Client: The target is a methyltransferase domain-containing protein from Mycobacteriales, or possibly one domain of it: MLSERDHWLSITDDPQWRRNHIADPNISLNETLAAITKPFPQSPKRILEIGCGYGRLTREIGRRYIEAEVFGQDISPLVLRAACDYDPGTTFCDGPLIALPPMDAVYSVAVFQHLPDLDKRRYIVEAAGVMNLGGALRIQFIEGDRNNFNDHWVDAEQMVSWCDEAGFTNIELDRGLAHRQWTWITAVK

The starting minibinder is: MDAAIREQIDAFLAVLREVVEEARRGRDPDQPVEIVSYRYNEDRGVLRVHVKIGDHSLFLPSPVDPGAPDPRAPRETGRRRAEFVRALAREA

Predicted structure:
């Protein structure tokens, strides 16, 4: 049985994968961007997306924050090669977050609902380690008990606990932004 | 490709090679810092560089055409972007 990580890596060579992971047409890009940036500091210098895929959101974030350095992380080097063509203004890396320069905002969309709990926790800890004081963490996830090969939903209390354990403060939740199933957690470094 | 653009690509790659050589000094030979490949995207005026740092890949776009139509093209010089590789190699 392939690990969940191995599964995602196996589908990233596929141009069909890119088409299949283009945003659901029923989810507004503008509403998604608004939900992402809601807790951002006024003028962040560095912004990181966890699980950036081919750069659909990094490109739009960079257009909104023209003075910021934007970074995208994903585990698939093949996907990141495509991202460089789509969003040439963003720096992409497949490595651990703690190797990146300090960030003022870190966000993730449509990723955490697919991560096993150990990986969710690891990303939260790594984000804390790479963030400047006062920086904002903003993660979208789906609440619930679904736990199968492809989906690992989570209780909001658990996300709050992991952020607290990692040293974040001012932890807040928003529900139903951009999609009725989406919960958003904000945590401040 | 415009000769001025080629000249900027060559200048950036020269700086990046110096940075990579400096970052490589003192590292375990089994923990590479190397330029794996590069490709110029003429439509965007951006040089895409793939740098390997240990077991990890960094995909570093570097704008080399200041007249590129992409309004988001980074305004930083090639040297500042190459120095980014040095910083990451030190952390890896």

Consultant: The structures and the effects on binding are all computed, and none has been tested experimentally.

Client: How does F59I look for binding?

Consultant: Poor; predicted binding deteriorates. The binder's F59, on its third strand, rests against target P77, L80, R81 and C84 and forms a backbone hydrogen bond with target F92. With isoleucine, no reliable bound arrangement emerges. The smaller, branched side chain probably cannot cover that patch as the ring does.

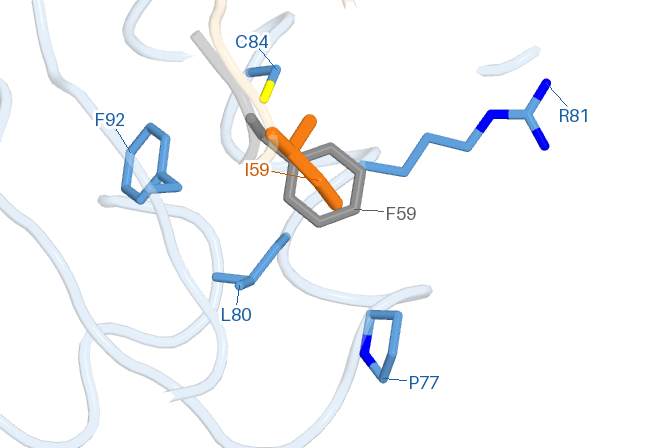
F59I near target P77, L80, R81, C84 and F92, with the old side chain gray, the new one orange and target residues blue. Here and below, any dashes link polar atoms that lie close in one sampled model; a bond that most other predictions lack is treated as absent in the text.

Client: Does S57F hurt binding?

Consultant: No, it is predicted to help, and this design becomes the incumbent. The third-strand serine hydrogen-bonds to target D94 through its backbone. Phenylalanine keeps those bonds and adds packing against target P77, L80 and D94, apparently covering surface that serine cannot reach.

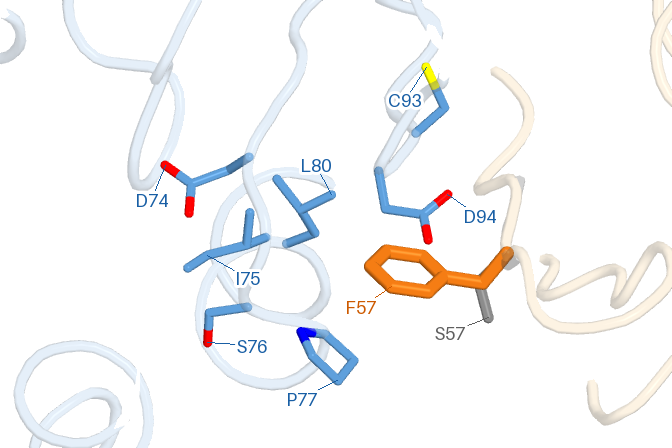
S57F with target D74, I75, S76, P77, L80, C93 and D94.

Client: Does the R48I variant retain less affinity than the incumbent?

Consultant: No, it is expected to hold more, so it takes over. On the second strand, arginine lies against target R81 and C84 and forms a salt bridge with target D85. Isoleucine instead offers a compact nonpolar surface to target C84 and P88. The binder shifts, and its R39 picks up the D85 salt bridge, which may explain why losing R48 is affordable.

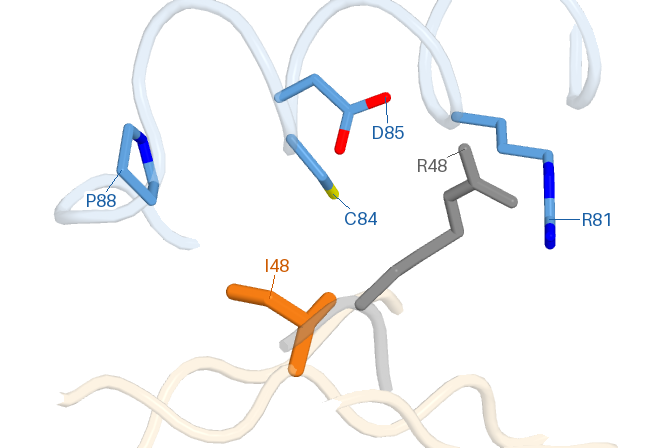
R48I with target R81, C84, D85 and P88.

Client: Is R39M/F59Y an upgrade?

Consultant: No, it's a large predicted downgrade, with no dependable placement on the target. Methionine cannot reproduce first-strand R39's salt bridge to target D85 or its side-chain hydrogen bonding. Tyrosine adds a hydroxyl to the ring that sits against target L80, R81 and C84. Either replacement could be responsible.

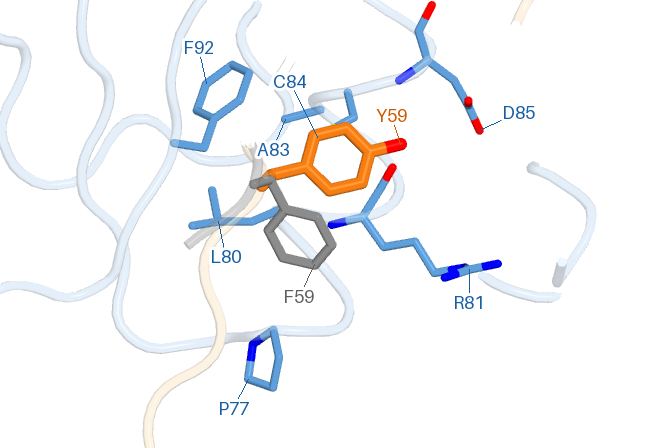
F59Y, laid onto the earlier design's pose, with target P77, L80, R81, A83, C84, D85 and F92.

Client: Would R44V/V46M/R72W make the binder better?

Consultant: Probably not; it looks far worse. Loop residue 44 still touches target P88, and second-strand M46 meets that proline more fully than valine does. But the second helix loses R72's salt bridge to target D87, hydrogen bond to T90 and packing against G62 and R63, while tryptophan finds no lasting contact. That loss is a plausible cause, though this step doesn't isolate it.

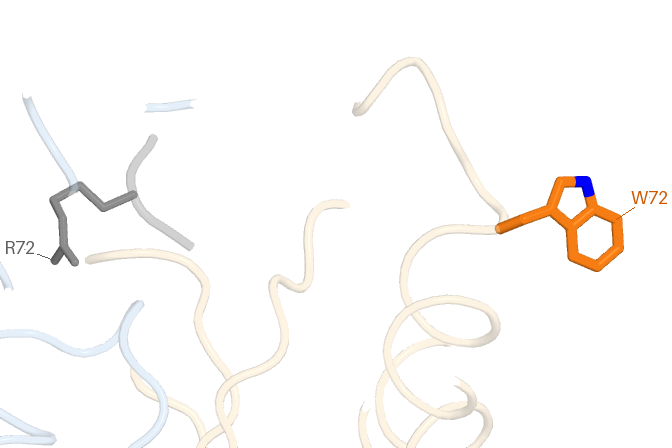
R72W, with the old binder laid onto the new pose and no target residue close enough to draw.

Client: How does F57H/F84L look?

Consultant: Promising: modelled binding improves, and we keep both. Histidine preserves the backbone bonds to target D94 and the contact with P77, while giving up phenylalanine's wider packing. On the second helix, leucine leaves target F71 and T91, keeps P101 and gains L100. Broader coverage is evidently not always favored, but the contacts don't show which replacement helps.

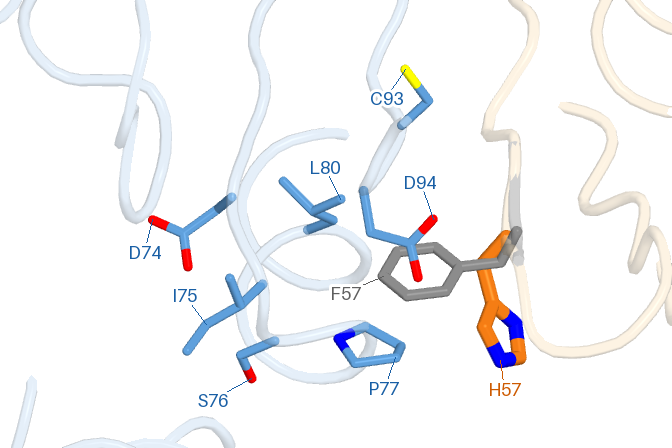
F57H with target D74, I75, S76, P77, L80, C93 and D94.

Client: Does D28P/A87S hurt binding?

Consultant: Yes, the prediction is that it hurts. Loop position 28 makes no consistent target contact either way. On the second helix, A87 rests against target A99, whereas serine hydrogen-bonds to that residue's backbone. The new bond may not repay the cost of taking a hydroxyl out of water, or the proline may strain the binder's loop.

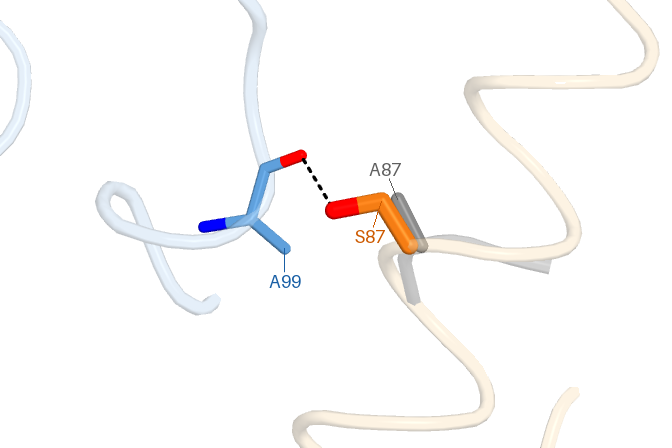
A87S with target A99.

Client: Does the G45D/L88T variant retain less affinity?

Consultant: No, its computed affinity is higher, making it the incumbent. Second-strand position 45 stays off the target. On the second helix, L88 leans on target A99, while threonine only grazes G95, P96 and A99. Elsewhere, binder V46 gains contact with target P88 and binder L58 with target C93, while binder R72 loses its salt bridge. The pair may let the strands seat better.

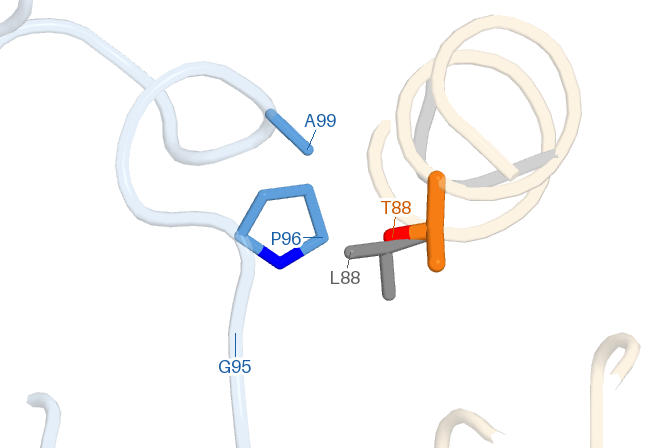
L88T with target G95, P96 and A99.

Client: Is R44V/L60F/E91M an upgrade?

Consultant: No, it's expected to be a steep downgrade. Valine keeps the contact with target P88, third-strand F60 presses more fully on target T91, and second-helix M91 adds target A99 to its neighbors P96 and I98. Yet binder V46 and F59 lose their packing against target P88 and F92, respectively. The replacements may unsettle the strands, though none can be singled out.

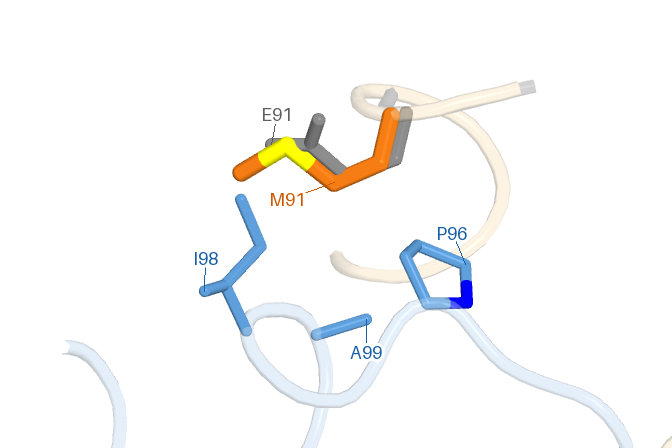
E91M with target P96, I98 and A99.

Client: Would V64I/E83A make the binder better?

Consultant: Probably not; it looks about the same, so the incumbent stays. Neither loop position 64 nor second-helix position 83 keeps contact with the target, before or after.

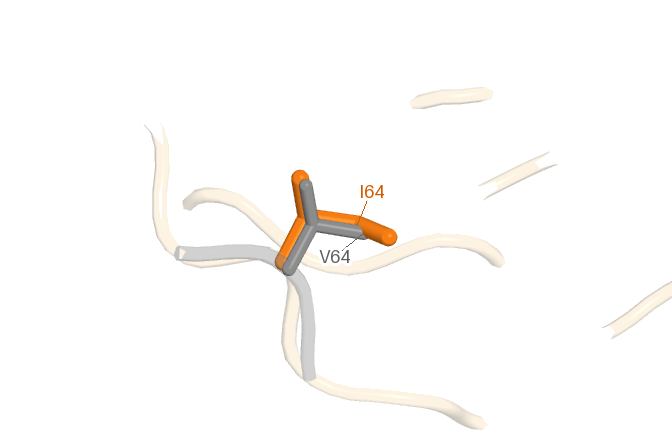
V64I, with no target residue close enough to draw.

Client: How does S62A look?

Consultant: Unremarkable, with predicted binding essentially unchanged, and we keep serine. Neither residue engages the target steadily from this third-strand position, so the hydroxyl seems dispensable.

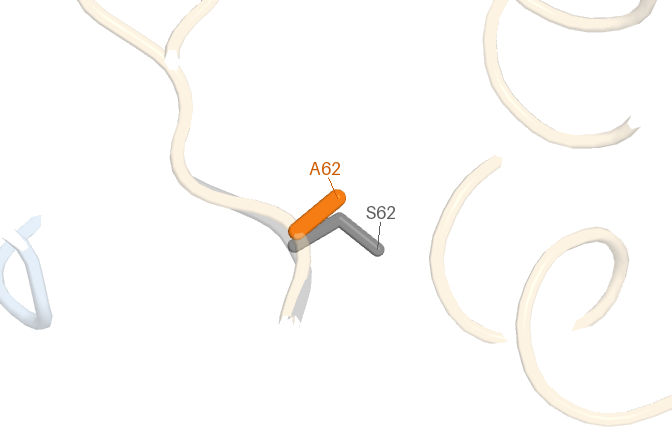
S62A, with no target residue near enough to show.

Client: Does S37D/R44A/H56Y hurt binding?

Consultant: No, it helps in the predictions, and all three carry forward. On the first strand, aspartate forms a salt bridge with target R81 where serine has no steady partner. A44 still touches target P88. Third-strand Y56 keeps histidine's packing against target G95 and P96 but loses its hydrogen bonds to D94 and G95. The new charge pair is an appealing explanation, but the credit belongs to the set.

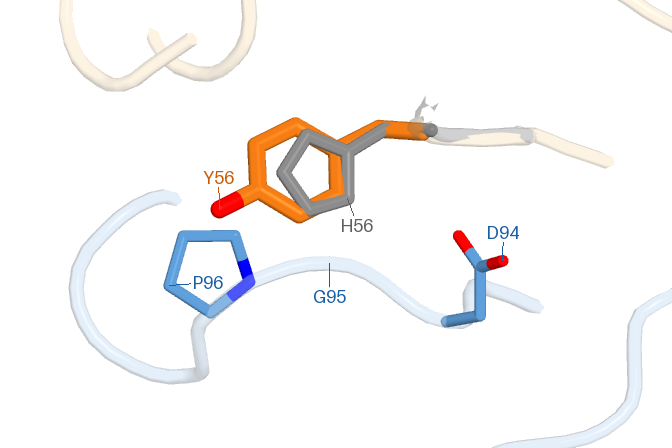
H56Y with target D94, G95 and P96.

Client: Does the P63A variant retain less affinity?

Consultant: Yes, it is predicted to retain much less, although neither third-strand residue holds a target contact. The changes appear along the second helix: binder L84, A87 and E91 lose packing against target L100, A99 and P96, respectively, while binder T88 settles against A99. Proline restricts the backbone, so it may help hold that helix in position.

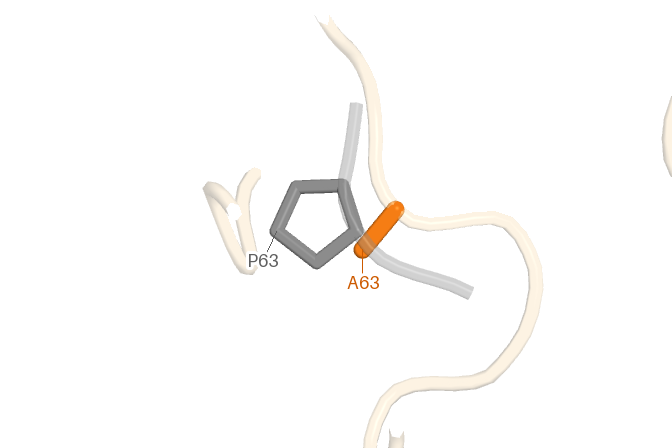
P63A, with no target residue close enough to draw.

Client: Is F59W an upgrade?

Consultant: No, it's a major downgrade in modelled binding. Tryptophan keeps phenylalanine's contacts with target L80, R81, C84 and F92 and also reaches P77, but binder D37 loses its salt bridge to target R81. Together with the isoleucine and tyrosine results, this suggests a site particular about size and shape.

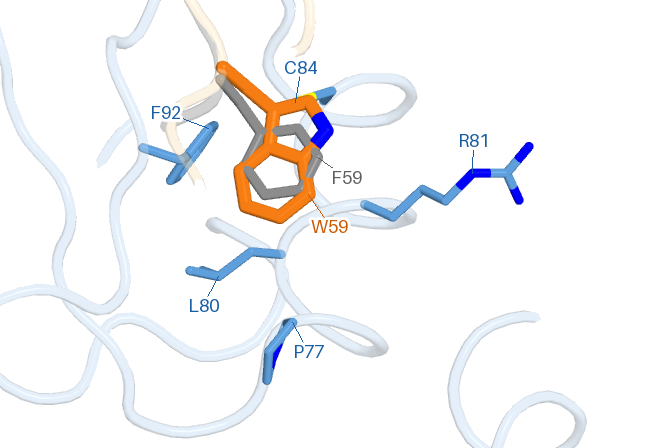
F59W with target P77, L80, R81, C84 and F92.

Client: Would R39W/A44Y/H57S make the binder better?

Consultant: Probably not; it looks much worse. W39 lies against target R81 and C84 and hydrogen-bonds to D85, but lacks arginine's salt bridge. Y44 touches target P88 just as alanine does. S57 keeps the backbone bonds to target D94 while losing the ring's packing on P77 and D94. The lost charge pair and lost ring could both contribute.

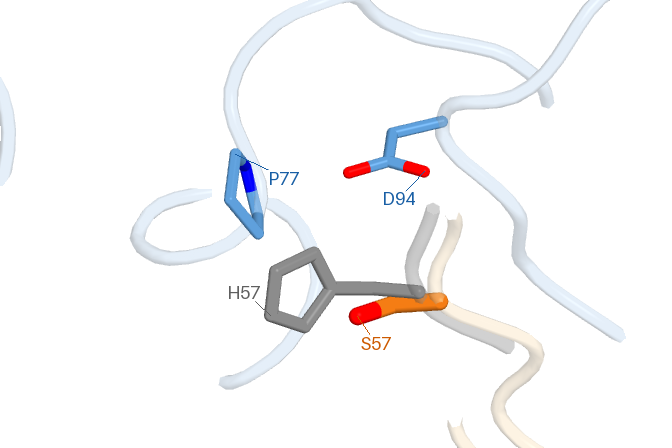
H57S with target P77 and D94.

Client: How does D55E look?

Consultant: Unremarkable; expected binding is about level, and the incumbent stands. Both acidic side chains only brush target D94 from this loop, so the extra length seems to offer nothing.

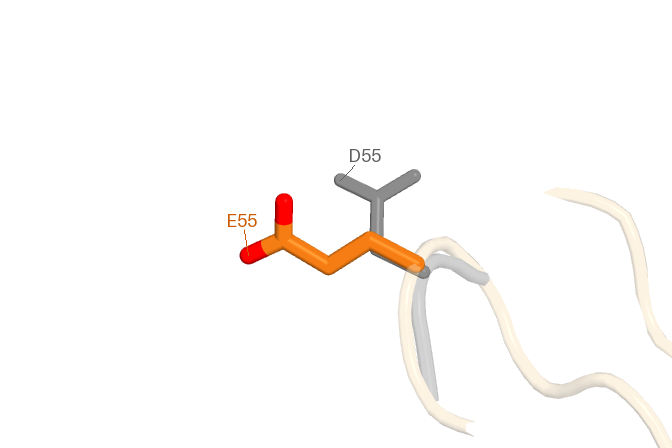
D55E, with no target residue near enough to show.

Client: Which design comes out best?

Consultant: The one carrying S37D/R44A/G45D/R48I/H56Y/S57H/F84L/L88T. It is predicted to bind far better than the start, with a confidently modelled interface. Its sequence is: MDAAIREQIDAFLAVLREVVEEARRGRDPDQPVEIVDYRYNEDADVLIVHVKIGDYHLFLPSPVDPGAPDPRAPRETGRRRAELVRATAREA

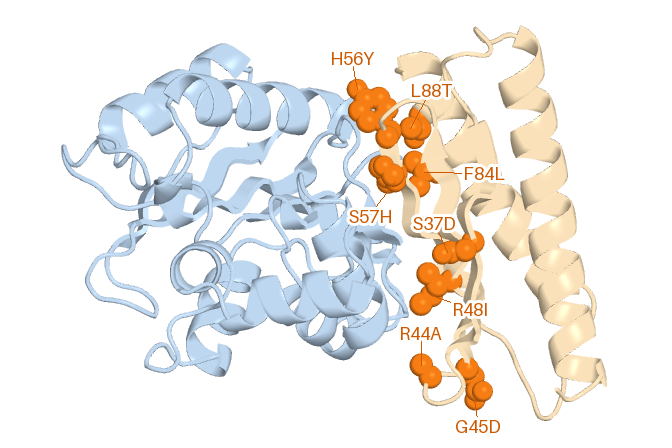
The whole final complex, with the target pale blue, the binder pale orange and side chains that differ from the start as orange spheres.

Client: What does this target want from a binder?

Consultant: The predictions favor a strand that bonds through its backbone to target F92 and D94, here from binder positions 59 and 57. They favor phenylalanine at 59, against target L80, R81 and C84, and a ring at 57, against target P77. Binder Y56 covers target G95 and P96, while compact nonpolar A44, V46 and I48 gather around target P88.

Complementary charges border this packing: binder D37 pairs with target R81, binder R39 with target D85, and binder R80 and R81 with target E69. On the second helix, the favored design sets nonpolar L84 and A87 against target L100 and A99, though these residues, like the charges, are never varied alone.

The clearest things to avoid are a branched or larger residue at binder position 59 and the loss of binder P63, which seems to matter without touching the target. Removing binder R39 or putting serine at 87 also looks risky, on evidence from combined replacements only. The predictions give no reason to add bulk simply to touch more of the target.